The surface this nanobody covered on small ribosomal subunit protein uS8 had two parts: the face of a helix near the N-terminus, and a neighboring stretch of strand and loop. Both mixed charged and polar side chains with exposed methionine. All the structures and binding effects described here came from calculation, with no experiment behind them.

Target sequence: MSLQSTDPIADLLTRIRNAAMVGKTEVRVPISKLKKVVAEQLKKNGYLADVKVEDGKPRGTLVITINEAGKNATFTELTRMSKPGRRMYVSASDIPRVKSGRGIVLVSTSKGVMTGYEAVKQRLGGEVLLKIY

Starting nanobody, numbered sequentially rather than by an antibody scheme: QVQLVETGGGSVQAGDSLTLSCAASERLSRDTIVGWYRQVPGKEREPVAALALANGDTNYADSVEGRFTISRDNAKNTMYLRMSSLKPEDTAVYYCAAVVYSYGSGITQYWGQGTQVTVSS

In silico complex, binder last:
């Protein structure tokens, strides 16, 4: 990793927060495998309305719908946890908890990106990517 | 604690332009999204524009897109809202906001006191 690393997950989260702040419902970013997996997990857990991929030139586009038109975003906070100069790796028992019934963390494990709840259930540790509630 | 002070409000005619300024009392971290909100008496405060300091991403409410531009002057810790083609519907108190997103932490919000913009027919 270079001394000045790009953090594509932090960039994705910033774009989602920025759009949500003004009630825009759609975010379009250059696709990457990691961005797609994270967005799909957020959709699966009810924090994004839709995630699609559009082919295009010069590159494919990840198209994220935050919420339905005329509705508010479903999250209050969207926080980047691990960062490129100081990764946050934890054992299954040390995965951070979010307020009861009010959120999730996403963890990158040896079996893929999953919620903290699922990672604990499978006794998997990993890198804590983000918190949302 | 960061203090935000809006200036530049006033009364103008429909079709005119006006630029609002928001001075921050100290340098804002790159993890900040700065924004402008507006409020008509008796209605909820509504978002107008947002600028993410980390990557320069901008977004605008549909009602102002194409007419308003959010920007900042890094050297002066000042954010701007350039409003053109003003309409009577743009009449409101305009508030500057800074929302700081820290790694591993929650959010912190700072708000200005507001500046009045009045657009006459």
């Amino acid at each position: 990793m270079s001394l000045q690393s790009t953090d594509p997950i932090a960039d994705l989260l910033t774009r989602i927060r920025n759009a949500a702040m003004v009630g825009k419902t759609e975010v379009r970013v250059p696709i990457s495998k990691l961005k797609k997996v994270v967005a799909e997990q957020l959709k699966k857990n009810g924090y994004l309305a839709d995630v699609k991929v559009e082919d295009g030139k010069p590159r494919g586009t990840l198209v994220i719908t935050i919420n339905e038109a005329g509705k508010n975003a479903t999250f209050t906070e969207l926080t980047r946890m691990s960062k490129p100069g100081r990764r946050m790796y934890v054992s299954a028992s040390d995965i951070p908890r979010v307020k009861s019934g009010r959120g999730i963390v996403l963890v990158s494990t040896s079996k893929g990106v999953m919620t903290g709840y699922e990672a604990v259930k499978q006794r998997l540790g990993g890198e804590v990517l983000l918190k949302i509630y | 604690q960061v203090q935000l002070v809006e200036t530049g409000g006033g009364s103008v005619q429909a079709g005119d332009s006006l630029t609002l300024s928001c001075a921050a009392s100290e340098r804002l971290s790159r993890d900040t999204i700065v924004g402008w909100y507006r409020q008509v008496p008796g209605k909820e405060r509504e978002p107008v524009a947002a600028l993410a300091l980390a990557n320069g991403d901008t977004n605008y409410a549909d009602s102002v897109e194409g007419r308003f531009t959010i920007s900042r002057d890094n050297a002066k810790n000042t954010m701007y809202l350039r409003m053109s083609s003003l309409k009577p519907e743009d009449t409101a108190v305009y508030y500057c906001a800074a929302v700081v997103y820290s790694y591993g932490s929650g959010i912190t919000q700072y708000w200005g006191q507001g500046t009045q913009v009045t657009v006459s027919s």

At the start, the binder's CDR2 lay along the helix, where its Asp57 formed a salt bridge with target Arg15 and hydrogen bonds with Asn18. The framework engaged target Lys24, and CDR3 ran beside the strand from Glu77 to Arg80. Every replacement below was made in the binder.

The first round combined Asp31→Asn in CDR1 with Ala52→Gly in CDR2, and predicted affinity fell sharply. Asp31 had no lasting target contact, while Ala52 had rested against target Asn18. Glycine removes that methyl group and loosens the backbone, but the variant could not be placed reliably on the target, so the cause stayed open.

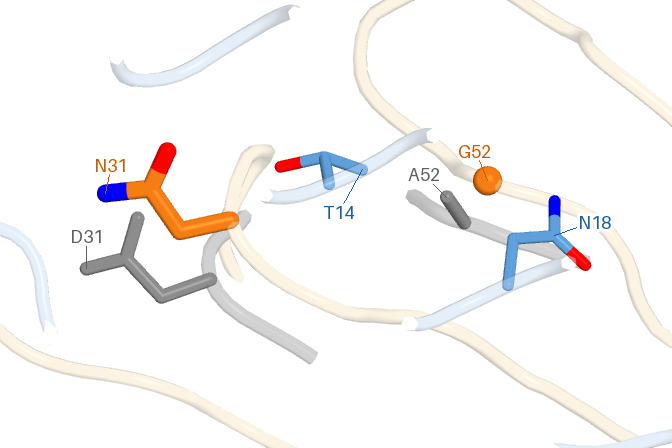
Ala52→Gly and Asp31→Asn with target Thr14 and Asn18, with old side chains in gray, new ones in orange and target residues in blue. Only one of the repeated predictions is pictured each time, with dashes for its possible hydrogen bonds; the description keeps to bonds found in a majority of the models.

Round two, Ile33→Val in CDR1 with Asn59→Glu in CDR2, was strongly disfavored by the calculation. Ile33 had touched target Arg17, Asn18 and Met21, and Asn59 had touched Asn18, Ala19 and Lys24. Shortening one and charging the other may have disturbed the fit along the helix, though again no trustworthy pose emerged.

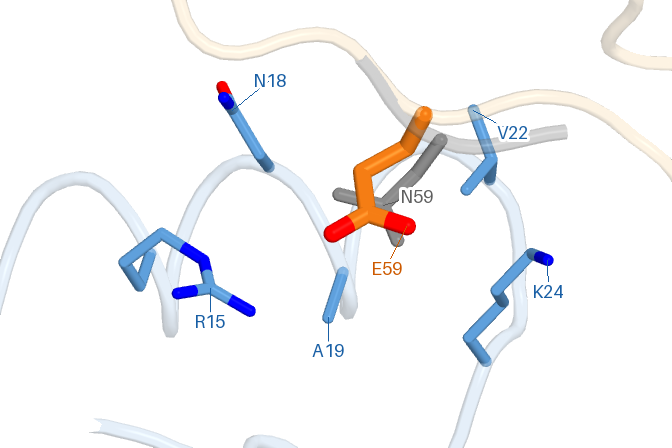
Asn59→Glu with target Arg15, Asn18, Ala19, Val22 and Lys24.

Ser102→His and Gln109→Thr, both in CDR3, left predicted affinity about level in round three. Serine and histidine alike only grazed target Thr79, and neither residue at 109 made steady contact. The starting design remained the running best.

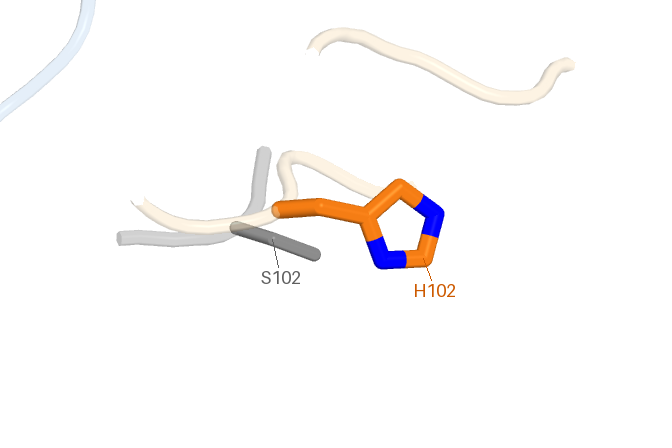
Ser102→His, with no target residue near enough to be drawn.

Round four brought Ile107→Ser in CDR3, which was expected to be a stronger binder. Isoleucine had hydrogen-bonded to target Glu77 through its backbone while laying a hydrocarbon side chain against that acidic residue. Serine hydrogen-bonded through its side chain, and a hydroxyl probably suited the carboxylate better. Target Met21 also traded contact with the binder's Tyr37 for contact with Val99. This became the running best.

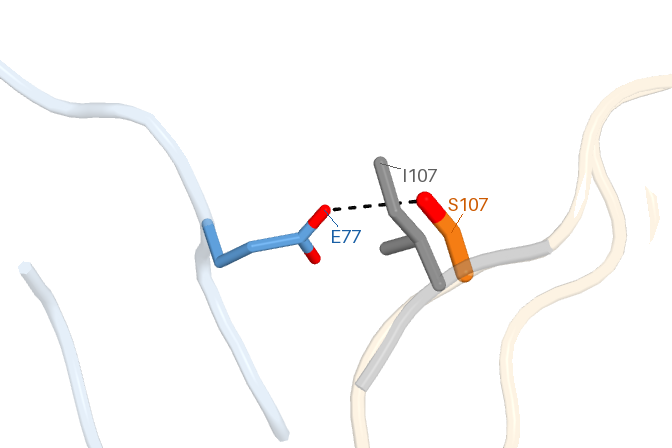
Ile107→Ser with target Glu77.

With Thr58→Ile in CDR2 and Ser102→His in round five, predicted affinity rose. Position 58 only brushed target Asn18 before and after, and His102 stayed at the fringe of Thr79 and now Arg80. These contacts did not explain the gain. His102 had appeared in a neutral pair earlier, but Ile58 was never tested alone, so the credit could not be divided. Both were carried forward.

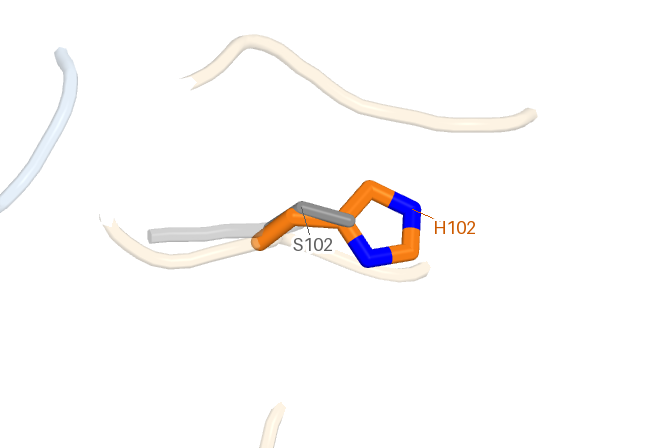
Ser102→His, shown without target residues because none lies close enough.

Round six tried Ala50→Thr in CDR2, and the calculation had no real preference. Threonine kept alanine's contact with target Met21, reached Val22, and hydrogen-bonded to both the backbone and side chain of Asn18. The cost of taking polar groups out of water may have offset the new bonds. Ala50 stayed.

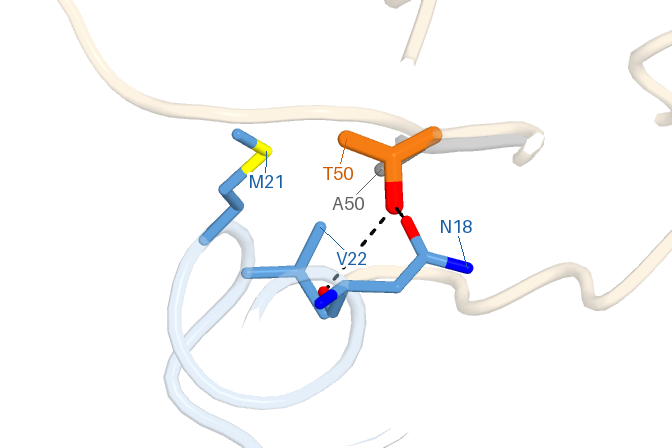
Ala50→Thr with target Asn18, Met21 and Val22.

Leu51→Phe in CDR2 and Gly104→Val in CDR3, paired in round seven, were favored by the calculation. Phenylalanine, like leucine, hardly reached target Asn18. Valine preserved glycine's backbone-to-backbone hydrogen bond with target Arg80 and added a hydrophobic contact with Met81, while the binder's Asn55 gained contact with target Leu3. The valine offered a plausible explanation, though it was not isolated. Both replacements joined the running best.

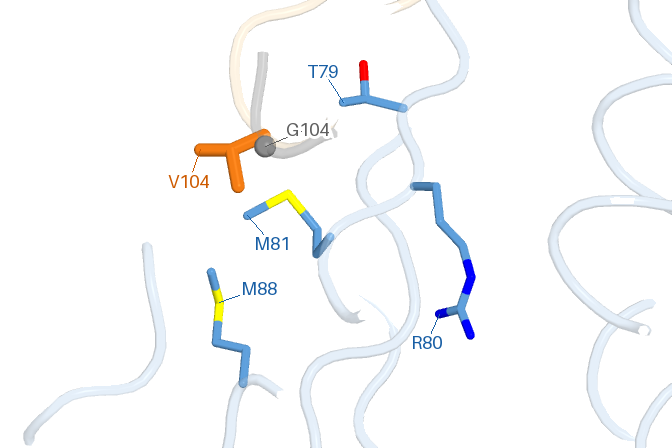
Gly104→Val with target Thr79, Arg80, Met81 and Met88.

Round eight changed two CDR3 tyrosines, Tyr101→Phe and Tyr103→His, and predicted affinity fell. Phe101 still lay against target Arg17. Tyr103 had covered target Arg80, Ser82 and Lys83, whereas histidine contacted Met81, Lys83 and Arg86 and hydrogen-bonded to the Met81 backbone. The binder's Val104 lost its backbone bond to Arg80, suggesting that the loop had slipped from its seat on the strand. The pair was dropped.

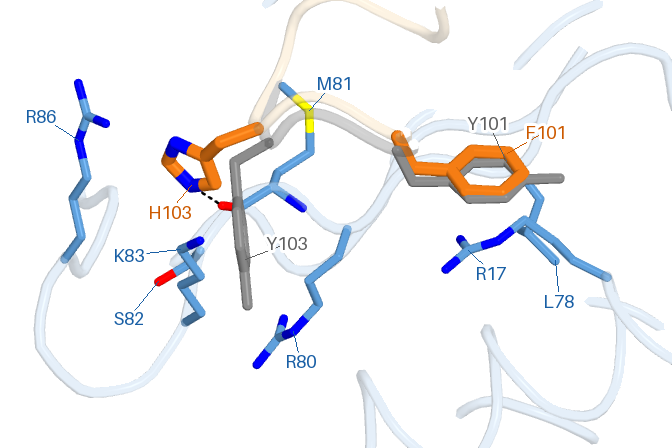
Tyr103→His and Tyr101→Phe with target residues including Arg17, Arg80, Met81, Lys83 and Arg86.

The design from round nine, with Asn59→Glu and Tyr101→Phe, was expected to be a much weaker binder. Asn59 had contacted target Ala19 and Lys24. Glutamate formed no salt bridge with that lysine and lay against Asn18, Ala19 and Val22, a poor setting for a charge. Phe101 retained Arg17, but the binder's Tyr103 lost target Arg80. Each replacement had now featured in two unfavorable pairs, without being tested alone.

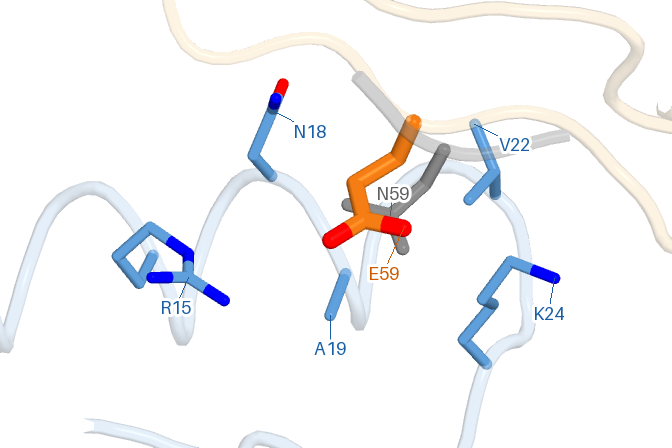
Asn59→Glu amid target Arg15, Asn18, Ala19, Val22 and Lys24.

In round ten, Ser105→Asp in CDR3 was disfavored by the calculation. Serine had lightly touched target Thr79, and aspartate held no steady contact, despite target lysines in the vicinity. The binder's Tyr103 also lost target Ser82. An unpartnered charge may have unsettled the loop, but the contacts gave little to go on. Ser105 was kept.

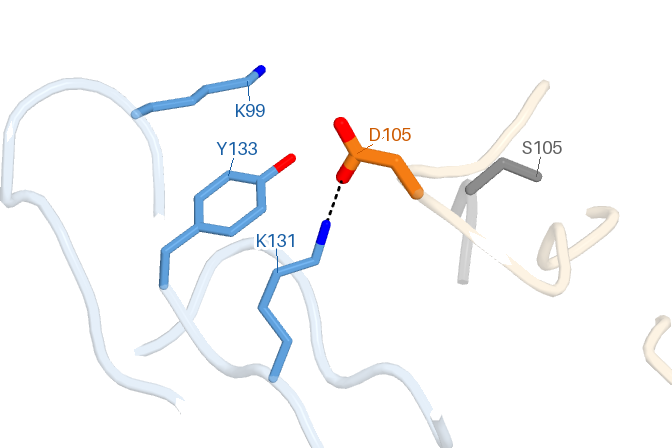
Ser105→Asp with target Lys99, Lys131 and Tyr133.

Round eleven joined Ala54→Leu in CDR2 to the reversal Val104→Gly, with little change in predicted affinity. Leucine reached target Leu3, Ala10 and Thr14, where alanine had made no steady contact. Glycine gave up target Met81 but kept the backbone bond to Arg80. A gain at one site could have cancelled a loss at the other, or both could have mattered little. The running best was unchanged.

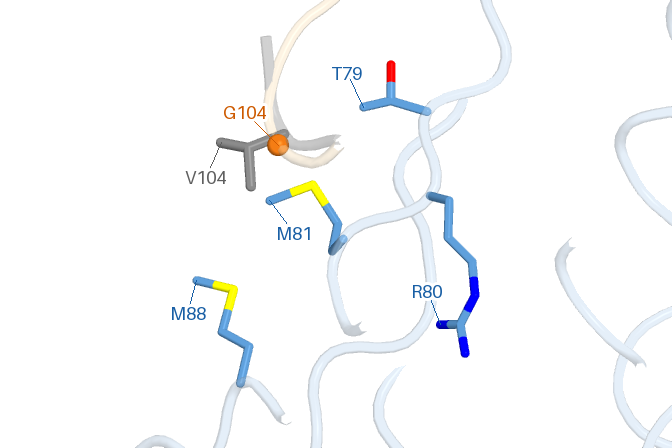
Val104→Gly with target Thr79, Arg80, Met81 and Met88.

Predicted affinity dropped with Ser107→Ala in round twelve. In the running best, serine hydrogen-bonded to target Glu77 through both backbone and side chain, whereas alanine made only glancing contact. Since serine had outperformed both a larger and a smaller nonpolar residue, its hydroxyl appeared to matter more than its size, and it stayed.

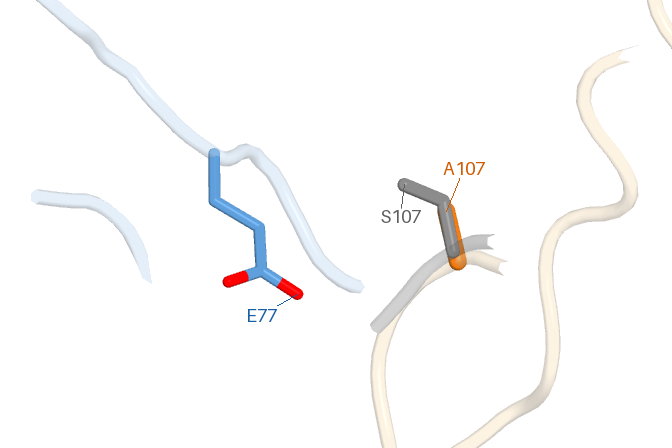
Ser107→Ala with target Glu77.

Tyr101→Leu, alone in round thirteen, was heavily disfavored by the calculation. Leucine still touched target Arg17, but the binder's Val99 lost Met21, and Tyr103 shifted from Arg80 and Ser82 toward Arg86. Tyrosine's flat ring may have suited the arginine and helped position CDR3. Because both Phe101 designs had also scored worse in the predictions, the hydroxyl might have contributed too. Tyr101 was retained.

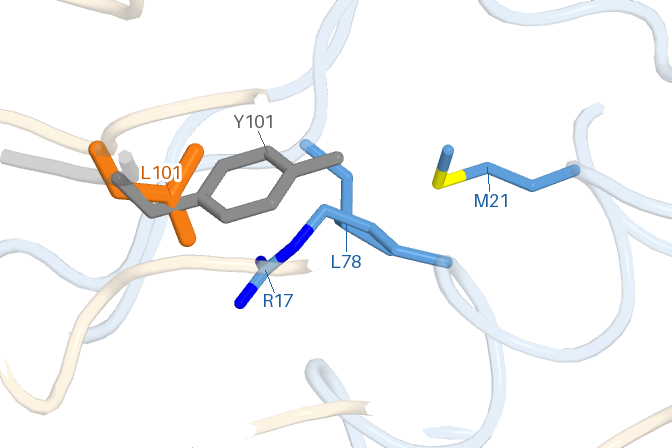
Tyr101→Leu with target Arg17, Met21 and Leu78.

Round fourteen introduced Ala50→Met and Asn59→Trp in CDR2, and the result was expected to bind far more weakly. Ala50 had sat against target Met21, and Asn59 against Ala19 and Lys24. No dependable binding arrangement was found for the variant. Crowding by the two much larger side chains was a reasonable guess, and neither was adopted.

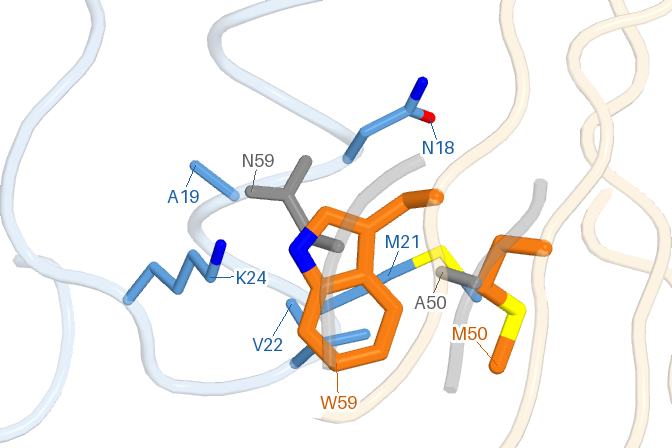
Asn59→Trp and Ala50→Met with target Asn18, Ala19, Met21, Val22 and Lys24.

For Tyr103→Phe with Gly106→Ala, both in CDR3, round fifteen showed a fall in predicted affinity. Phenylalanine left target Arg80 and Ser82 for Met81 and Arg86 while keeping Lys83, much as histidine had. The binder's Val104 again lost its backbone bond to Arg80. Position 106 remained peripheral, near target Glu77. The repeated shift hinted that tyrosine held the loop in place, although removing a flexible glycine could also have contributed. Both were discarded.

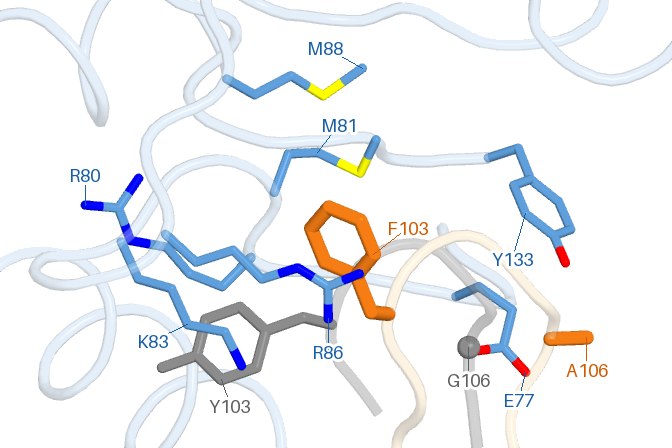
Tyr103→Phe and Gly106→Ala with target residues including Glu77, Arg80, Met81, Lys83 and Arg86.

Round sixteen paired Ile33→Tyr in CDR1 with Ala52→Thr in CDR2, and predicted affinity fell steeply. Ile33 had spanned target Arg17, Asn18 and Met21, with Ala52 also against Asn18. Added bulk may have pushed the binder off the helix, but the model was too uncertain to show new contacts.

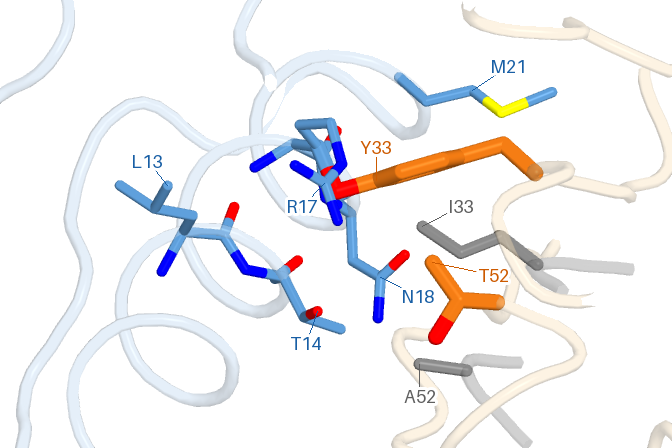
Ile33→Tyr and Ala52→Thr with target Leu13, Thr14, Arg17, Asn18 and Met21.

The best design overall was the one from round seven, carrying Leu51→Phe, Thr58→Ile, Ser102→His, Gly104→Val and Ile107→Ser. Its interface was confidently modelled, and it was expected to be a much stronger binder than the starting nanobody.

Final sequence: QVQLVETGGGSVQAGDSLTLSCAASERLSRDTIVGWYRQVPGKEREPVAAFALANGDINYADSVEGRFTISRDNAKNTMYLRMSSLKPEDTAVYYCAAVVYHYVSGSTQYWGQGTQVTVSS

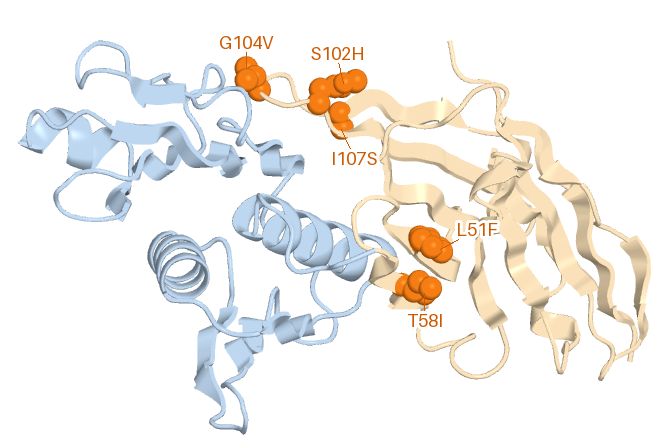
The whole final complex, with the target in pale blue, the binder in pale orange and side chains that differ from the start as orange spheres.

On the helix, the predictions favored a close fit of modest side chains: the binder's Ile33, Ala50 and Ala52 around target Asn18 and Met21, and neutral Asn59 beside Ala19 and Lys24. Threonine was tolerated at 50. Every design that altered 33, 52 or 59 was strongly disfavored, although always with a second replacement present. The surrounding polar contacts were never directly varied: Asn55 to target Asp11, Asp57 to Arg15 and Asn18, and Tyr60, Asp62 and Glu65 to Lys24.

In CDR3, the predictions favored tyrosine at 101 against target Arg17, tyrosine at 103 over Arg80, Ser82 and Lys83, a backbone hydrogen bond from 104 to Arg80, and a small hydroxyl-bearing residue at 107 for Glu77. Valine at 104 added contact with Met81, though its own worth remained uncertain. The calculations argued against extra bulk at the helix, acids without a partner at 59 or 105, nonpolar residues at 107, and changes that pulled CDR3 away from target Arg80.